The nanobody studied here covers a patch made mostly of loops, with parts of the neighboring strands and helices, on 2-amino-4-hydroxy-6-hydroxymethyldihydropteridine diphosphokinase from Candidatus Hakubella thermalkaliphila. This surface mixes hydrophobic and charged side chains, and the binder meets it chiefly through its CDR3 loop.

Target sequence: MAKADREWCGYMAEVYIGLGSNMGDRENYLRRAVAELASRPGVRLLTCSSIYETSPVSPVEQGNYLNMVARIACDLVPLELLTVCEEIEELLGRKETPYVPLGPRPIDLDILLWEDLIYQSPELTIPHPYLTVRRFVLIPLLEIDKNLRLPGGDLLKSYLSELSLDDKVEFYANYDWVSIAHAP

Starting binder: EVQLQASGGGLVQAGGSLRLSCAASGRTENINIMAWFRQAPGKEREFVTAIDNKGGNTSYTDSVKGRFTISRDNAKNTVYLEMNSLKPEDTAVYYCATYEFPGGRPSSRGLFAVYWGQGTQVTVSS

Computed backbone of the complex, before any changes:
């Protein structure tokens, strides 16, 4: 009855999703992933960051990522949203070559932050345990809300200021995905 | 945490074969990708091969493709590296590693941790 209780209260949580692509038409994969996410029951797209180009973190030779963050409103439970993310990855990636471990990805969706929620299961950890150690995650997150905090109160901007600048995170493009998704 | 035990190294003549194994113990439920790296004297550690948690997907560095085969026995939490047609340039300490992805979805974006085992020496004589 958890869904019925949430529908009664009208509550939707704000959730941050990381999106990335380093295979094929990377920008088109991001566009399609945002559109798929925004179309899912229980999900409403609130805003998106700019797109940034970054290096992969892998010993396997491959191209650079385009990365962005979306903020959504969500009345799903964490594992249901994970399933949505996995379904989108499967749907969009089915025409590419088979996955190779540590290799390039047509699209990745990662759950990063869910208000003040602390969630842990074998399938999913929220906040994402490595979000504070990657500039490619923190920069687009803080573009959306410069005052974001972890559960427990630590400012995310403080983590960004302490990270090495050796990893390039370069502006690529900005699109108004939200305006398109919400047009009458 | 996870503990990794690599074994099977030794001395072999060029053209020969060896089989390495790496057994994982401890907290193994979060292991997603297991990999082999190697480090020759005076060189940086380099990637050799990886296999996903289901065993259906593998990746190999170019210099070992067609000669090395990674496989996985999930019942034993063990990965194997069959090394055939060995060359003197394959001489190195071989390390196994595990990649832990929160949420269980492997990705090269860098949202993971890596755990290393102790190495096993492989020496290929000419």

All structures and binding effects described here come from computation, not measurement. Residues are numbered sequentially along each chain, not by an antibody scheme. Each round mutates the baseline, the best binder so far.

## Round 1: R109N

R109, in the binder's CDR3, lies against target L19, G20, Y65 and F136, hydrogen-bonds to N67 and forms a salt bridge with D110. Judged against the baseline, the R109N variant's predicted hold is firmer, and it becomes the new baseline.

Asparagine keeps target Y65 and F136, adds P56, and hydrogen-bonds to T54 and the backbone of S55 and V57. Binder S108 gains bonds to target N67 and D108. These partly hydrophobic surroundings may suit an uncharged residue better than arginine.

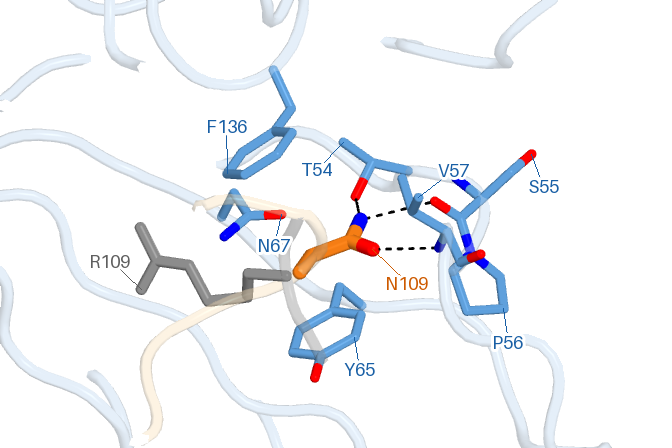
R109N near target T54, V57, Y65 and F136, with the old side chain gray, the new one orange and target residues blue. Here and below, any dashes link polar atoms that lie close in one sampled model; the discussion ignores those that don't recur across predictions.

## Round 2: G103A, N109L, L111F, F112Y

In CDR3, G103 grazes target P122 and E123, N109 holds the loop around V57, L111 contacts a cluster of D110, H128, Y130, F136 and V137, and F112 touches V57 and R134. All told, the variant is predicted to bind about as strongly, so the baseline stays.

The loop rearranges: L109 takes over the cluster, F111 moves to target V57, L102 and R105, and Y112 meets Y130. A103 remains peripheral. Gains and losses may roughly cancel.

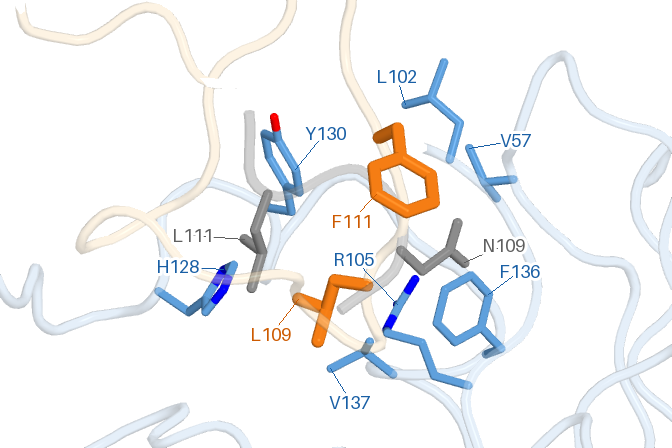
N109L and L111F, with the old binder laid onto the new pose, near target V57, L102, Y130 and F136.

## Round 3: N53W, N109M, L111F, F112D

N53, in CDR2, has no lasting target contact. N109 again starts beside target V57, L111 in the cluster, and F112 at V57 and R134. If you make these mutations, predicted binding goes up, and all four carry forward.

M109 settles against target D110, L112, H128, Y130, F136 and V137, with a backbone bond to R134. F111 touches target Y130, D112 bonds to it through the backbone, and W53 finds no consistent partner. Flexible methionine plausibly fits the cluster well, but this round cannot apportion credit.

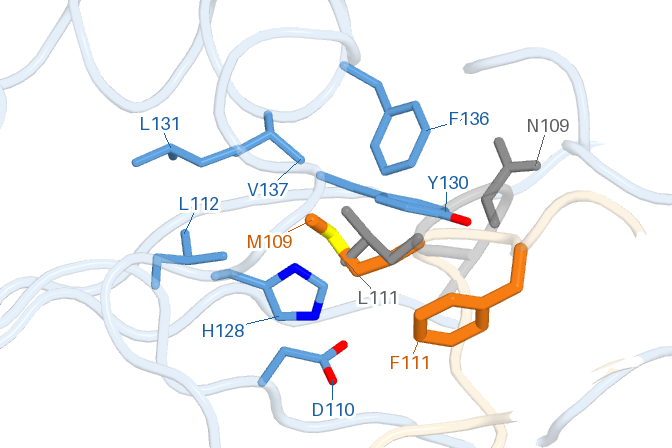
N109M and L111F near target L112, H128, Y130, F136 and V137.

## Round 4: M109N

This mutation restores asparagine where binder M109 fills the cluster. The variant's modelled hold is looser than the baseline's, so methionine stays.

N109 returns to target T54, S55, V57 and Y65, giving up L112, H128, Y130 and V137. This isolates methionine's contribution and suggests that, in this loop, burying a hydrophobic side chain is worth more than asparagine's hydrogen bonds.

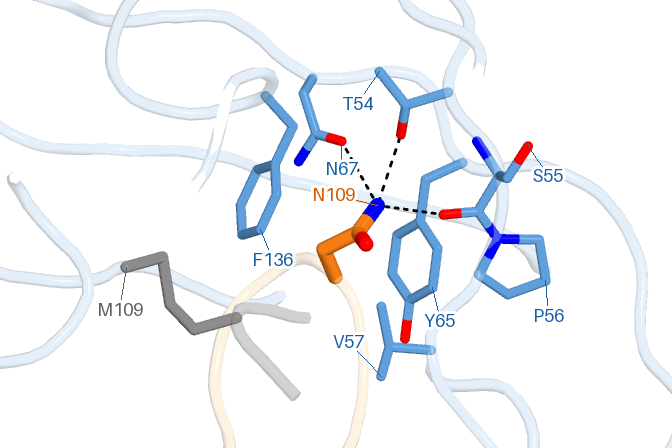
M109N near target T54, S55, V57, Y65 and F136.

## Round 5: R105L

Binder R105, in CDR3, rests against the target helix bearing L82 and forms salt bridges with E86, E89 and D110. All told, the R105L variant is predicted to bind more weakly and is set aside.

Leucine only brushes target E86 and E89. Shorter and uncharged, it cannot pair with the acidic patch, which probably explains the loss.

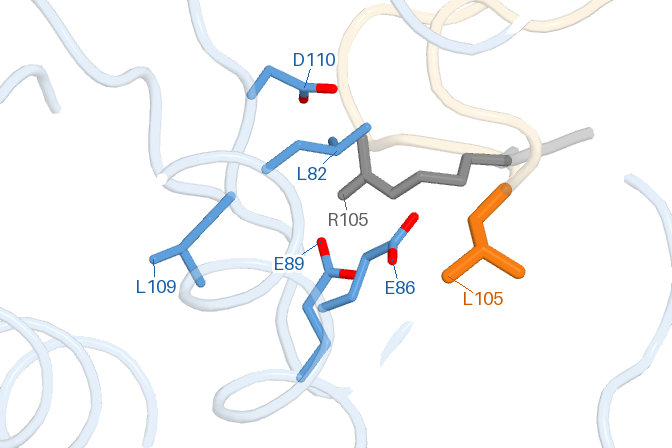
R105L near target L82, E86, E89 and D110.

## Round 6: I33V, S59K

I33, in CDR1, touches target P101 and L102, while S59, in CDR2, hydrogen-bonds to the P101 backbone. Make both mutations and computed binding rises, giving a new baseline.

V33 keeps isoleucine's partners. K59 trades the hydrogen bond for contact with target V60, V100 and P101, and binder F101 now reaches target L102. Lysine's long hydrocarbon stem may suit this nonpolar surface, though neither mutation is tested alone.

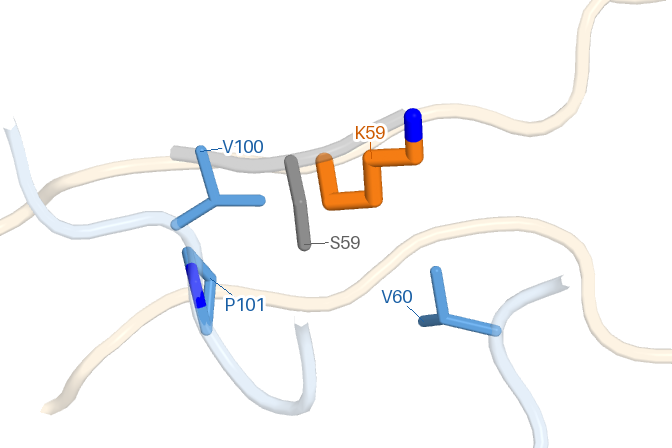
S59K near target V60, V100 and P101.

## Round 7: R105V

In the current baseline, binder R105 leans on target E86 and forms a salt bridge with it. The R105V variant's predicted hold is far looser, and arginine stays.

No reliable bound arrangement emerges, so there are no new contacts to read. Like leucine, valine lacks the charge and reach that the acidic patch appears to need.

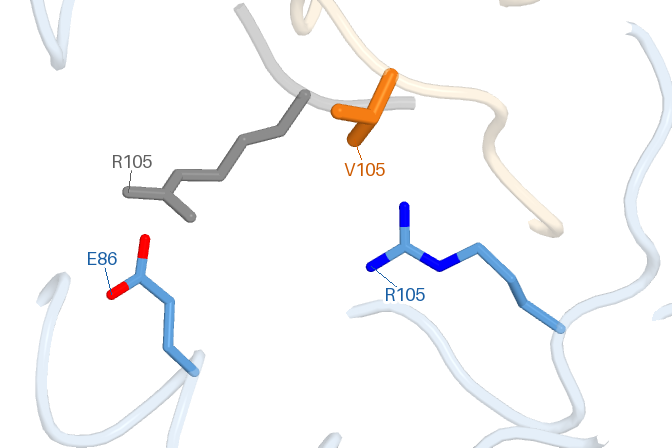
R105V with target E86 and R105.

## Round 8: V33W

Binder V33 sits against target P101 and L102. Overall, the V33W variant is expected to bind much more weakly and is dropped.

Its placement on the target is too uncertain to interpret. A site that accommodates valine or isoleucine may simply lack room for tryptophan's double ring.

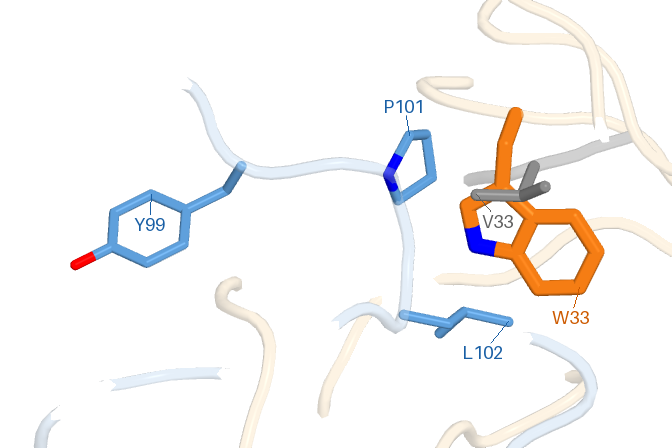
V33W near target Y99, P101 and L102.

## Round 9: V114N

V114, late in CDR3, makes no persistent contact with the target. If you make V114N, predicted binding goes up, and the mutation joins the baseline.

Asparagine makes no such contact either, so the interface does not explain the gain. An indirect effect on the loop's shape is possible.

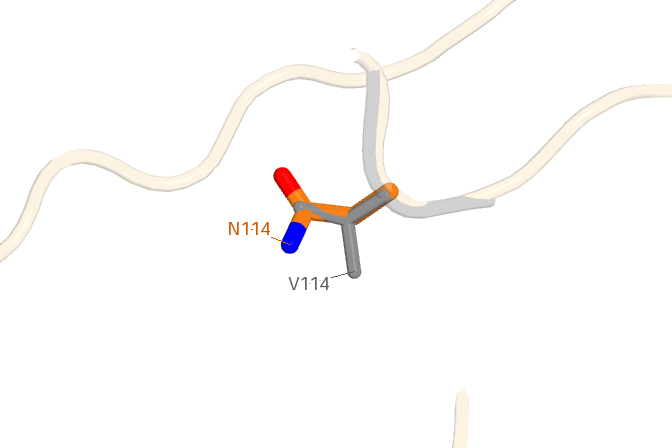
V114N, with no target residue close enough to be drawn.

## Round 10: F111I

In the baseline as now modelled, binder F111 lies against target S58 and L102 and makes a backbone-to-backbone hydrogen bond with V57. Against that baseline, the F111I variant's predicted grip is much looser, so phenylalanine stays.

I111 loses those partners and touches target Y130 instead. A flat aromatic ring seems to fit between the target's loops better than isoleucine, which branches close to the backbone.

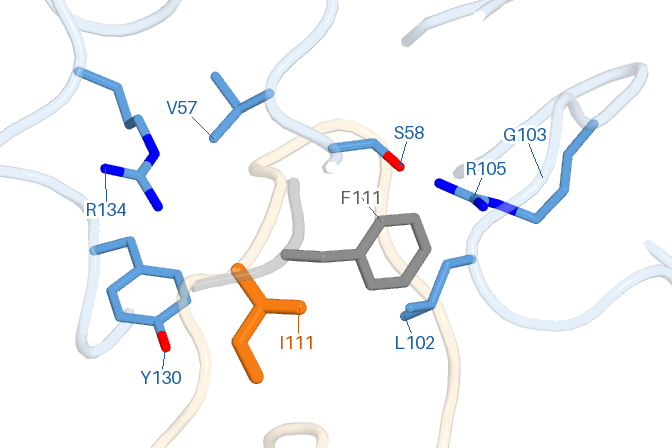
F111I near target V57, S58, L102 and Y130.

## Round 11: D52H, Y99V, G103T, S107Y

D52, in CDR2, touches target Y99. In CDR3, the binder's own Y99 contacts target P59 and L102, G103 skims P122 through L124, and S107 hydrogen-bonds to D110. Taken together, these mutations give far weaker predicted binding and are discarded.

The model cannot place this variant with confidence. Removing an aromatic ring while enlarging small loop residues could disrupt the fit, but no single mutation can be blamed.

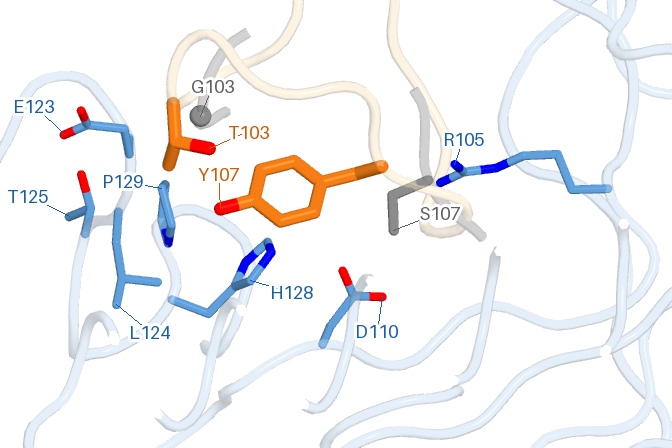
S107Y and G103T near target D110, E123, L124 and H128.

## Round 12: F111L, D112F

Binder F111 holds target V57, S58 and L102, and neighboring D112 now forms a salt bridge with target R134. Restore the starting residues at both positions and computed binding falls sharply, leaving the baseline unchanged.

L111 only grazes target R134, F112 moves against V57, and binder S108 loses target G20. Giving up both the ring's contacts and the charge pair is a likely cause, though their shares are unknown.

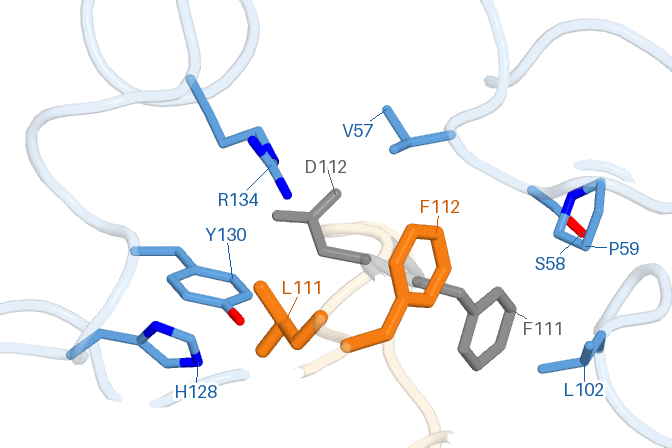
F111L and D112F near target V57, S58, L102 and R134.

## Round 13: A50L, D52A, S107Y, F111W

In CDR2, A50 touches target P101 and D52 touches target Y99. In CDR3, S107 bonds to target D110 and F111 sits by V57, S58 and L102. This variant's predicted hold is far looser than the baseline's, and none of it is kept.

L50 adds target L102 and Y107 lies against D110 and H128, but A52 and W111 make only glancing contact. Binder V33, K59 and P102 each lose a partner. The added bulk may prevent the loops from seating together.

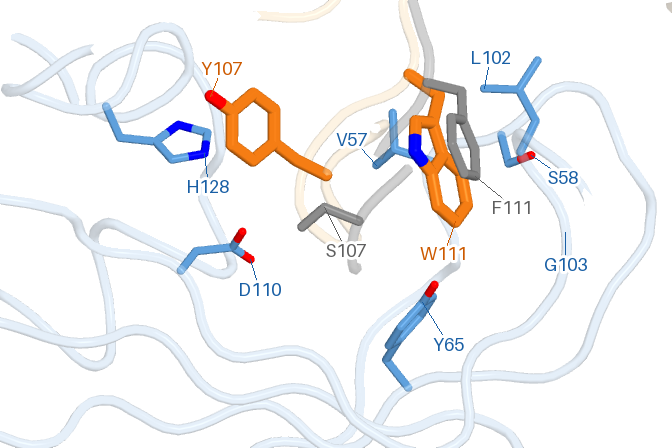
F111W and S107Y near target V57, L102, D110 and H128.

## Round 14: P106L

Binder P106, in CDR3, contacts target Y99 and R105, with a backbone bond to the latter. On balance, the P106L variant is predicted to bind more weakly, so proline stays.

Leucine still touches both and adds target R94, and new hydrogen bonds appear elsewhere. Contacts therefore do not explain the decline. Proline's rigidity may help hold CDR3 in shape.

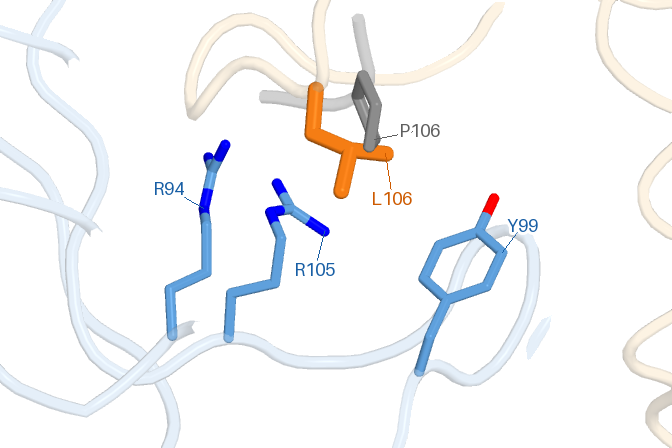
P106L near target R94, Y99 and R105.

## Round 15: G110L, F111I

Binder G110 lightly touches target V57, Y130 and R134, next to F111 at S58 and L102. If you make both mutations, modelled binding drops steeply, and the baseline stands.

L110 takes over target S58 and L102 while I111 shifts to Y130, and binder N57, Y99 and P102 lose contacts. Leucine apparently fails to make up for the ring. Since F111I is costly alone, the effect of G110L remains unclear.

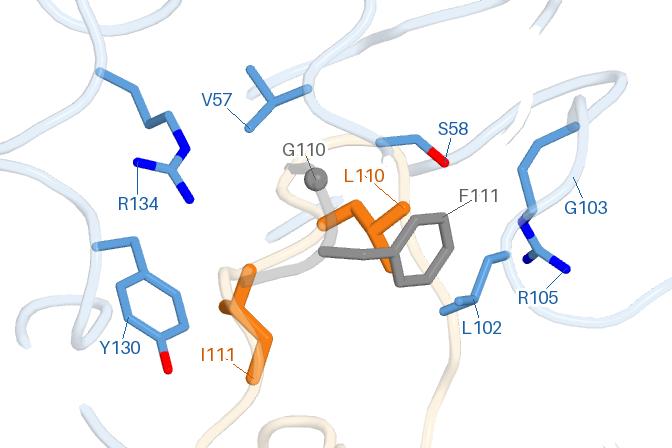
F111I and G110L near target S58, L102, Y130 and R134.

## Round 16: V33S, F111L

Binder V33 and F111 both touch target L102, with V33 also on P101 and F111 on V57 and S58. The variant's predicted hold is far looser than the baseline's, and it is set aside.

L111 keeps phenylalanine's partners, but S33 retains only a faint contact with target P101, and binder R105 loses its salt bridge to target E86. Thinner hydrophobic cover around target L102 may be responsible, though the two mutations cannot be separated.

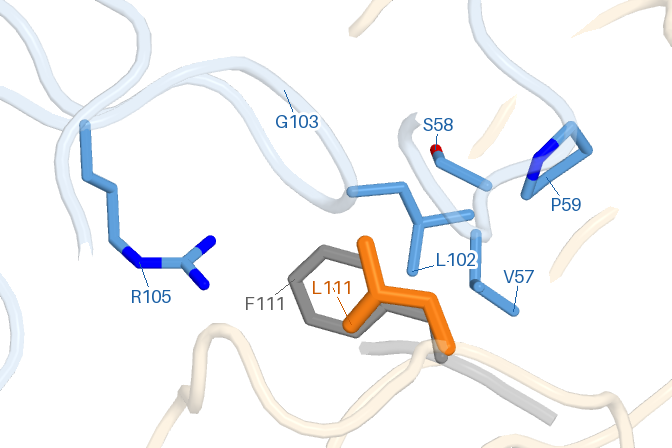
F111L near target V57, S58 and L102.

## Round 17: S107R

Binder S107 hydrogen-bonds to target D110. All told, the S107R variant is expected to bind more weakly, so serine stays.

Arginine forms salt bridges with target E89 and D110 but also comes close to positively charged R94. Repulsion or crowding may outweigh the new pairs, especially as binder R105 already serves this acidic patch.

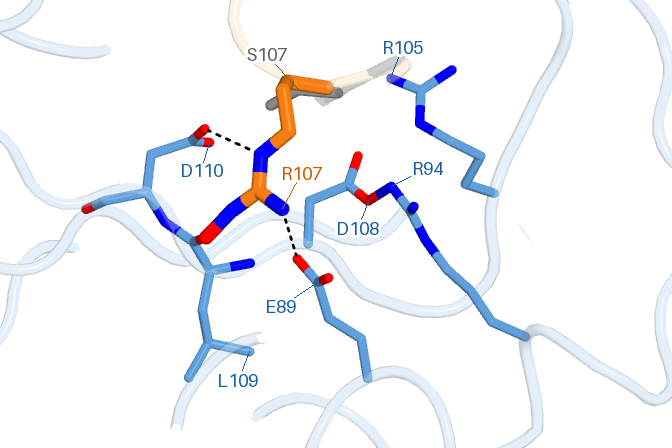
S107R near target E89, R94 and D110.

## What the predictions favor

The best design is the baseline from round 9, carrying I33V, N53W, S59K, R109M, L111F, F112D and V114N. It is predicted to bind far more strongly than the starting binder, with a confidently modelled interface.

Final binder: EVQLQASGGGLVQAGGSLRLSCAASGRTENINVMAWFRQAPGKEREFVTAIDWKGGNTKYTDSVKGRFTISRDNAKNTVYLEMNSLKPEDTAVYYCATYEFPGGRPSSMGFDANYWGQGTQVTVSS

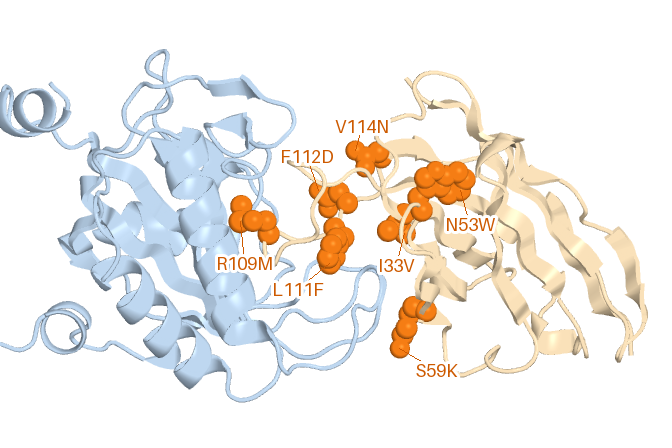
The whole final complex, with the target pale blue, the binder pale orange and side chains that differ from the start as orange spheres.

The predictions favor a CDR3 with arginine at 105 for target E86 and E89, methionine at 109 for the cluster around L112, H128, Y130 and V137, and phenylalanine at 111 against S58 and L102. Proline at 106 and a small hydrogen-bonding serine at 107 are also preferred. Aspartate at 112 pairs with target R134, although its benefit is never isolated.

Around target P101 and L102, the favored design has a modest hydrophobic residue at binder position 33 and lysine at 59, while framework F37 and F47 cover target P59. Asparagine at 114 improves predicted binding for reasons the contacts do not reveal, and tryptophan at 53 has no demonstrated role.

The predictions argue against short, uncharged residues at binder position 105, tryptophan at 33, leucine at 106, arginine at 107 and isoleucine at 111. Once M109 and F111 are in place, every variant that replaces that phenylalanine fares much worse. Extra contacts alone are a poor guide, since several mutations add them and still weaken predicted binding.